# A minibinder against Sphingobacteriaceae fumarate hydratase

Target, fumarate hydratase: MKFKANIYYLLFLGAIFLSACTFNKKEQAGGVDFLQGKWSEDSVENKNQLVSYQQYHITFTCDSFYLNIQTHSSVNLNGGACYDTKEWQEFAKGYYTLVNDTLKLEGNFVNKTYKYKPEGSCYRVGKYEEKFILNDKADGLINIKSLQKGLVHQLIRKEKLVCSSNTNN

Starting binder, 78 residues: DILDELESLEDFMSPRSRRIFRRALRRLARAGGSLDDPRDFLAFLQDMAASGFHLGPEGFRRFQEMLERNPRYLRRRR

Backbone model:
């Protein structure tokens, strides 16, 4: 059993996963069509007047989210290798729900390839949870206000996505 | 109270950094500034950083969490 057989097995597993998504149409029916896509927060104006600011980049696909948080700090107060610059990135993934106007993201902080981070890794590890009030806007533009932080993130859709199970039917 | 939250970080400061922190607080007070004013707070942090203040990784993570609880220092343009 050489490497070649494992490659074919992985390709079959990939195909099975796509078929499984097709057969899980209830998850798609519970999903939020207008959210499907890659969303980015544009540049923050007057950033020199802020202690720090964060830019969110969120991909919603089916019932899942993939989050990148880019943090920019006006000062560097750390003394460790992890925070040796004024900029760093954090990543999280999990599942979302939207009930009325409340968007809930629930998952975990992960590494830059969206795989689990072990304890002792740089930046945040463990559970990620955040709730937002979502305001409907023009096509491709939403505002989400963090309930925990009070910050508003204006997100622009950079790429529209469709759950592959719906597309393949 | 922002001052109480900052003082809770003293456990993560070296004796030297603690002295820098307290000196920066005195300079802020002499200048008539307030930690509740975001511009004064930024200047206070810059003063500490220029003086060689630093926190370890755990202290800095707690400091970032404190900022997230105090959005007036993280205001985004709308």
């Amino acid at each position: 059993m050489k490497f070649k057989a494992n490659i074919y097995y992985l390709l079959f597993l990939g195909a099975i996963f796509l078929s499984a998504c097709t057969f899980n149409k209830k998850e798609q029916a519970g999903g939020v069509d207008f959210l499907q896509g890659k969303w980015s927060e544009d540049s923050v104006e007057n950033k020199n007047q802020l202690v720090s600011y964060q830019q969110y980049h969120i991909t919603f696909t089916c019932d899942s989210f993939y989050l990148n948080i880019q943090t920019h700090s006006s000062v560097n107060l750390n003394g460790g290798a992890c925070y040796d610059t004024k900029e760093w990135q954090e990543f999280a993934k999990g599942y979302y729900t939207l009930v009325n106007d409340t968007l809930k993201l629930e998952g975990n902080f992960v590494n830059k390839t969206y795989k689990y981070k072990p304890e002792g890794s740089c930046y945040r590890v463990g559970k990620y949870e955040e709730k937002f009030i979502l305001n409907d806007k023009a096509d491709g533009l939403i505002n989400i206000k963090s309930l925990q932080k009070g910050l508003v993130h204006q997100l622009i859709r950079k790429e529209k996505l469709v759950c592959s199970s719906n597309t393949n039917n | 109270d922002i001052l109480d939250e900052l003082e809770s970080l003293e456990d993560f400061m070296s004796p030297r950094s603690r002295r820098i922190f307290r000196r920066a607080l005195r300079r802020l007070a002499r200048a008539g500034g307030s930690l509740d004013d975001p511009r004064d707070f930024l200047a206070f942090l810059q003063d500490m950083a220029a003086s060689g203040f630093h926190l370890g990784p755990e202290g800095f993570r707690r400091f970032q969490e404190m900022l997230e609880r105090n959005p007036r220092y993280l205001r985004r343009r709308r």

The site comprised the target's strand around Val51, its loop from Val75 to Gly79, nearby Tyr83 and Trp88, and the basic residues Arg124 and Lys149. The binder covered it with helices 3 and 4, their connecting loop and a C-terminal tail. All structures and outcomes here were computed, and none was tested experimentally.

## The Val51 patch and the tail

The first candidate, L42H, L55Q and R76W, was predicted to bind far more weakly than the starting design, the initial incumbent. No reliable pose emerged. Binder Leu42 had rested on target Val51, Leu55 had made backbone hydrogen bonds to Leu77 and Gly79, and Arg76 had no steady partner. Making both leucines polar may have undermined the packing.

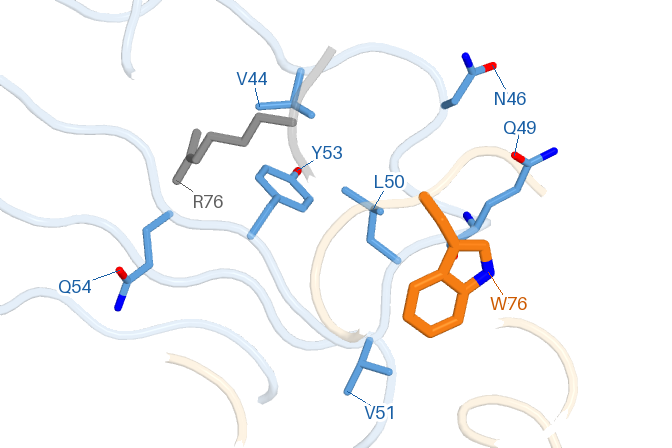
R76W, overlaid on the earlier pose near target Leu50 and Tyr53, with the old side chain gray, the new one orange and target residues blue. Each close-up shows one of several predicted models, with close polar atoms joined by dashes; the text goes by what most predictions agree on, which may be fewer bonds.

With F63Q, L67R and Y73T, the modelled interface deteriorated sharply, leaving the binder's placement uncertain. Binder Phe63 had covered target Leu77, while Leu67 and Tyr73 lay against Val51, Tyr73 also pairing with its backbone. Polar replacements probably suited these greasy partners poorly.

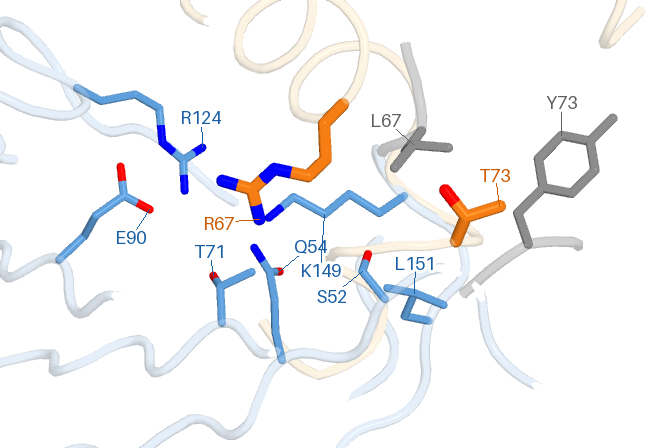
Y73T and L67R, overlaid on the earlier pose near target Ser52, Gln54 and Leu151.

R76T left predicted binding essentially unchanged. The threonine only grazed target Leu50, offering little more than the unengaged arginine.

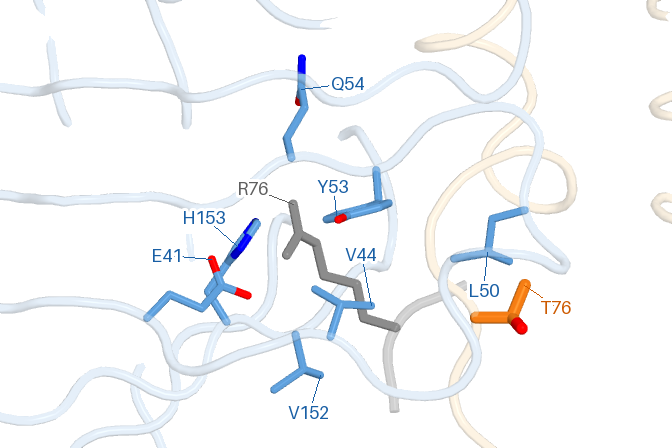
R76T with target Val44, Leu50 and Tyr53.

R77Y was similarly neutral in the model. The arginine had no lasting contact, and the tyrosine merely brushed target Val152. Neither change was kept.

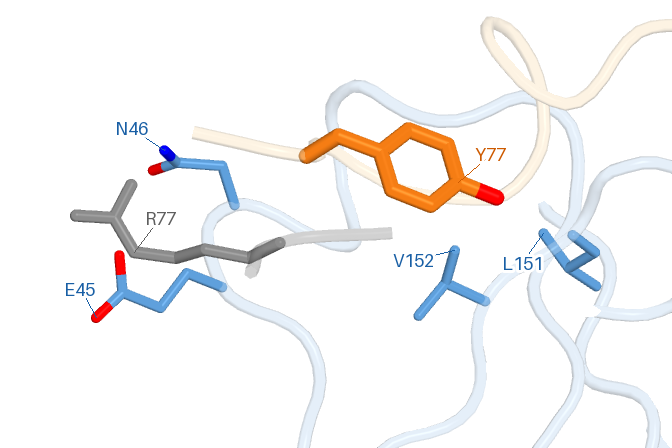
R77Y with target Leu151 and Val152.

## Helix 4 and its neighbours

Combining F12R, L55F and F60R was expected to hurt, and gave no dependable pose. Binder Phe12 had no steady target contact and Leu55 bonded through its backbone, but Phe60, on helix 4, had nestled against target Leu77, Tyr83 and Trp88. A charge in that hydrophobic cluster was one plausible cause.

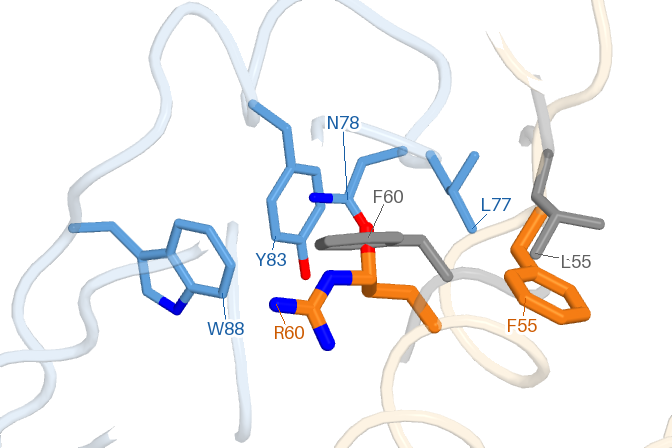
F60R and L55F with target Leu77, Tyr83 and Trp88.

L42A, E68G and L74M brought a large predicted loss, again without a settled pose. Binder Leu42 had touched target Val51, and Leu74 had touched Ser52 and Leu151. Binder Glu68 had hydrogen-bonded to target Gln54 and formed salt bridges with Arg124 and Lys149. Glycine could do neither and tends to loosen helices, though the changes could not be judged separately.

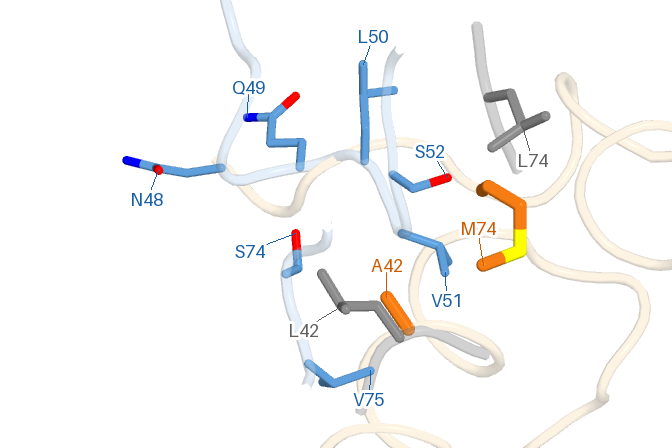
L74M and L42A, overlaid on the earlier pose near target Val51, Ser52 and Val75.

F60I made no appreciable difference to the modelled interface and was dropped. Isoleucine retained target Leu77 and Tyr83 and reached Gly79, while both it and binder Gln64 lost touch with Trp88. An aromatic ring was apparently dispensable here.

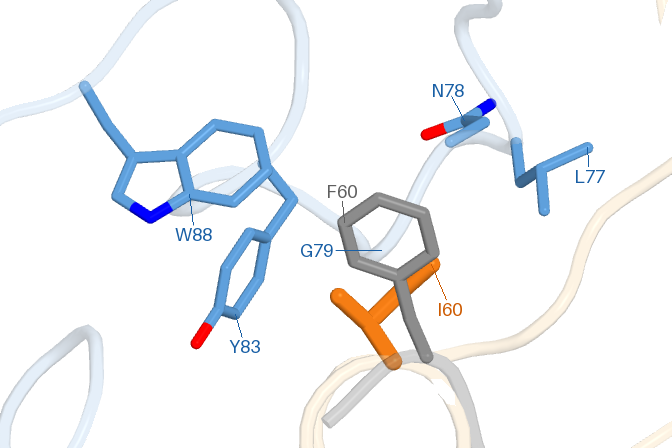
F60I with target Leu77, Gly79, Tyr83 and Trp88.

The set L42I, F60Y and R75L was predicted to destabilize the complex. These were mild changes: a branched isomer against target Val51, a hydroxyl added near Tyr83 and Trp88, and a leucine where arginine had skimmed Leu50. With no trustworthy pose, the contacts did not explain the loss.

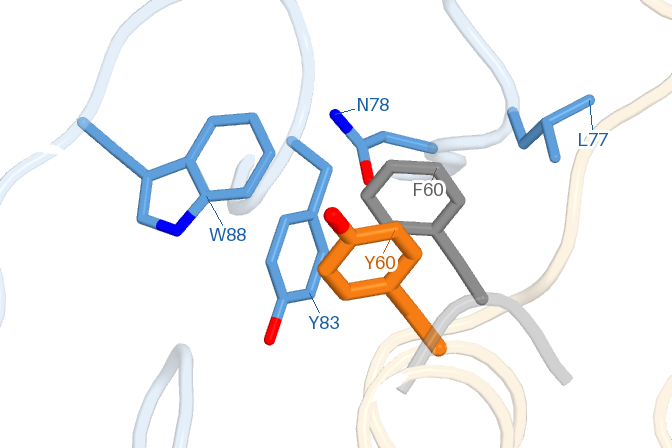
F60Y with target Leu77, Tyr83 and Trp88.

F60H, Y73F and R75Q yielded a predicted gain and became the incumbent. Binder His60 stayed on target Tyr83 and Trp88, exchanging Leu77 for Asn78. Binder Phe73 extended the backbone pairing from target Val51 to Ser52. Binder Gln75, replacing a barely engaged arginine, lay against target Leu151 and Val152 and hydrogen-bonded to the latter's backbone. That may have anchored the tail, but this candidate isolated no single change.

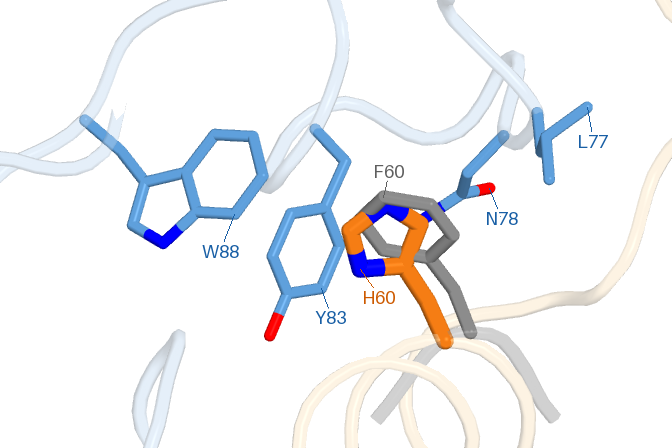
F60H with target Asn78, Tyr83 and Trp88.

## The strands beneath the tail

With L74M alone, the binder was predicted to bind much more tightly, and the change was carried forward. Methionine kept the leucine's partners, target Ser52 and Leu151, and added Tyr53 and Gln54, probably because its longer, flexible chain could lie along the strand. Binder Glu68 also settled against target Gln54, and Pro71 against Gly150. The earlier loss involving L74M therefore likely reflected its companion changes or the different background.

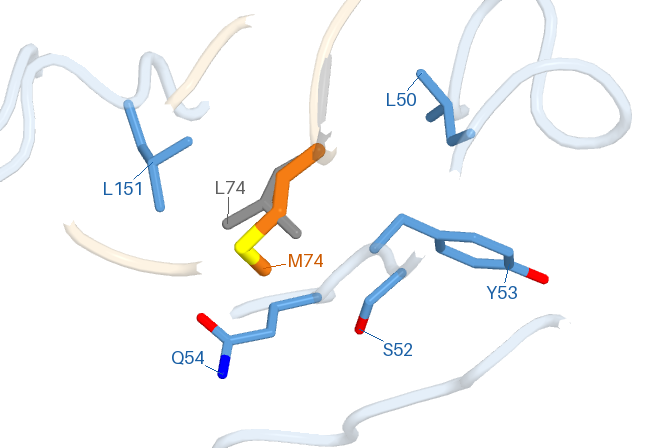
L74M with target Ser52, Tyr53, Gln54 and Leu151.

The modelled interface improved again with Q46E, G56S and R76P, giving a new incumbent. Binder Glu46 firmed up a contact with target Val75 that had become marginal, while Ser56, like the glycine, hardly reached Gly79. Binder Arg76 had by then acquired a salt bridge to target Glu45; proline traded it for packing on Glu45 and Leu50, perhaps stiffening the tail. Elsewhere, binder Arg61 gained target Tyr123 and binder Leu45 left Val51. The credit could not be divided.

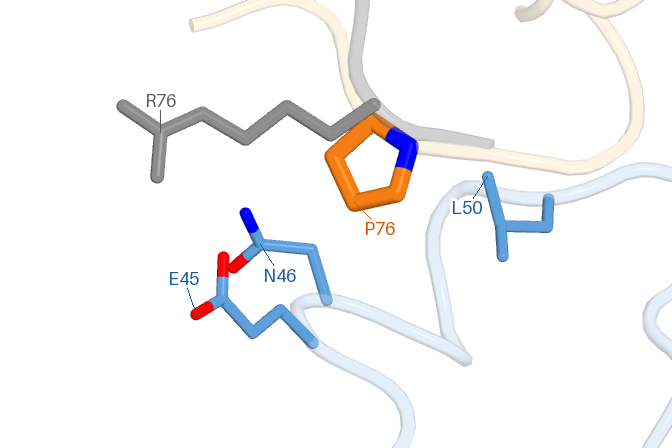
R76P with target Glu45, Asn46 and Leu50.

## Around Arg124 and Val152

R61L was expected neither to help nor to hurt, and the incumbent stood. Leucine lay against target Tyr123 and Arg124 as the arginine had, although binder Glu46 slipped off Val75. This helix 4 position seemed to supply packing rather than charge.

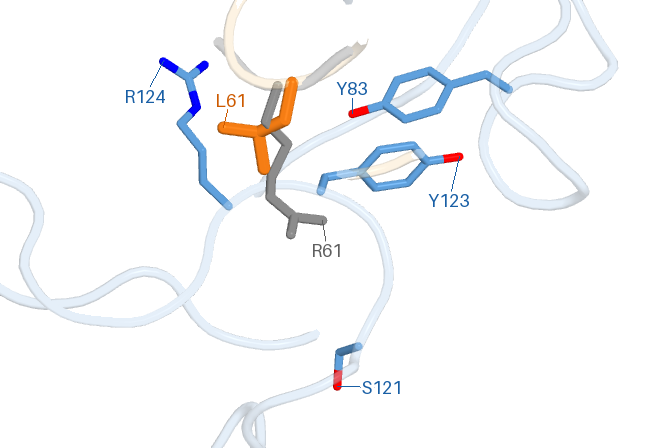
R61L with target Tyr123 and Arg124.

The reversion F73Y also left predicted binding level and was not adopted. Tyrosine preserved the packing on target Val51 and the backbone bonds to Val51 and Ser52, so removing the hydroxyl probably had not driven the earlier gain.

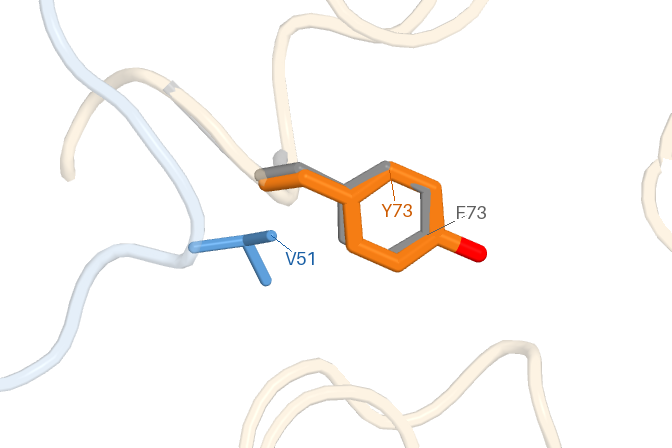
F73Y with target Val51.

For L42A, H60Q and Q75R, the predicted loss was large. Binder Ala42 scarcely reached target Val51, and Gln60 kept Tyr83 but lost Gly79 and Trp88. Binder Arg75 retained the bond to target Val152's backbone, adding a salt bridge to Glu41 and hydrogen bonds to His153 and the Gln54 backbone. However, binder Pro71 left target Gly150, and Pro76 left Glu45. The new polar contacts apparently could not repay the lost packing.

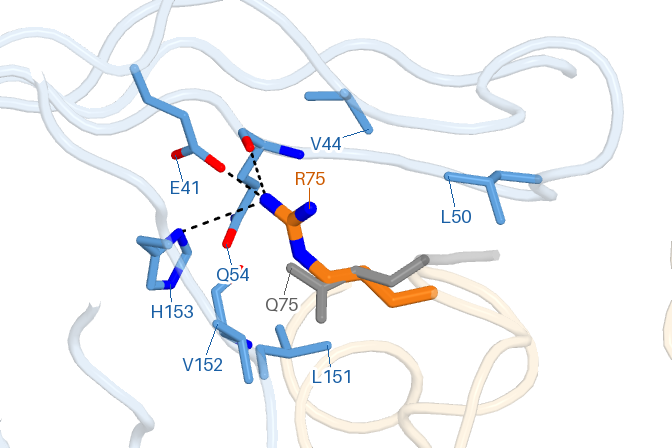
Q75R with target Glu41, Gln54, Val152 and His153.

E68T, Q75K and P76Q were predicted to destabilize the complex severely, and no convincing pose remained. Binder Glu68 had bridged target Arg124 and Lys149, despite sitting near the like-charged Glu90; a short, neutral threonine could not make those salt bridges. The tail residues that had held target Leu151, Val152, Glu45 and Leu50 were replaced too, so the cause stayed ambiguous.

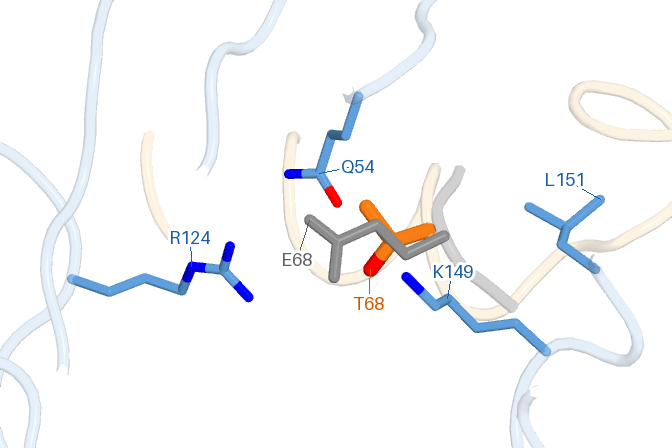
E68T with target Gln54, Arg124 and Lys149.

## The interface as a whole

The best design carried Q46E, G56S, F60H, Y73F, L74M, R75Q and R76P. Its interface was confidently modelled, and it was predicted to bind far more tightly than the start.

Final binder: DILDELESLEDFMSPRSRRIFRRALRRLARAGGSLDDPRDFLAFLEDMAASGFHLSPEGHRRFQEMLERNPRFMQPRR

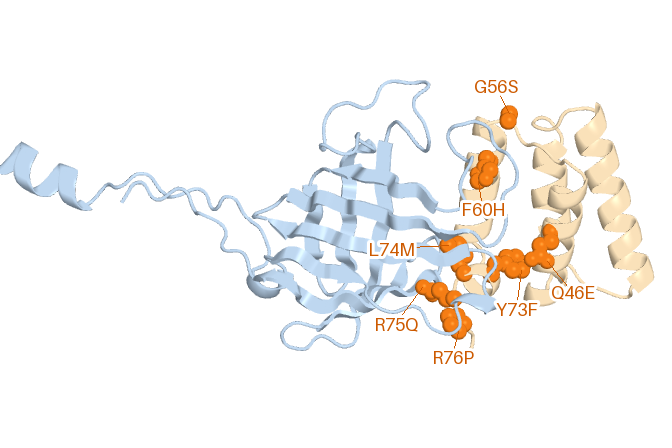
The final complex, with the target pale blue, the binder pale orange and side chains differing from the start as orange spheres.

The predictions favored a tail paired with the target backbone at Val51 and Ser52, with either Phe or Tyr at binder position 73. Methionine at 74, lying along the strand, had the clearest individual support. Gln75 against target Val152 and Pro76 against Leu50 were favored only as parts of combinations.

On the helices, the models favored hydrophobic binder residues at 41, 42 and 67 around target Val51, and at 63 over Leu77. Position 60 accepted Phe, Ile or, in combination, His beside target Tyr83, and Glu68 complemented target Arg124 and Lys149. The changes to avoid appeared to be shrinking Leu42, making the contacts with Val51 polar, putting Arg or Gln at 60, and removing the acid at 68, although each was seen only alongside other changes.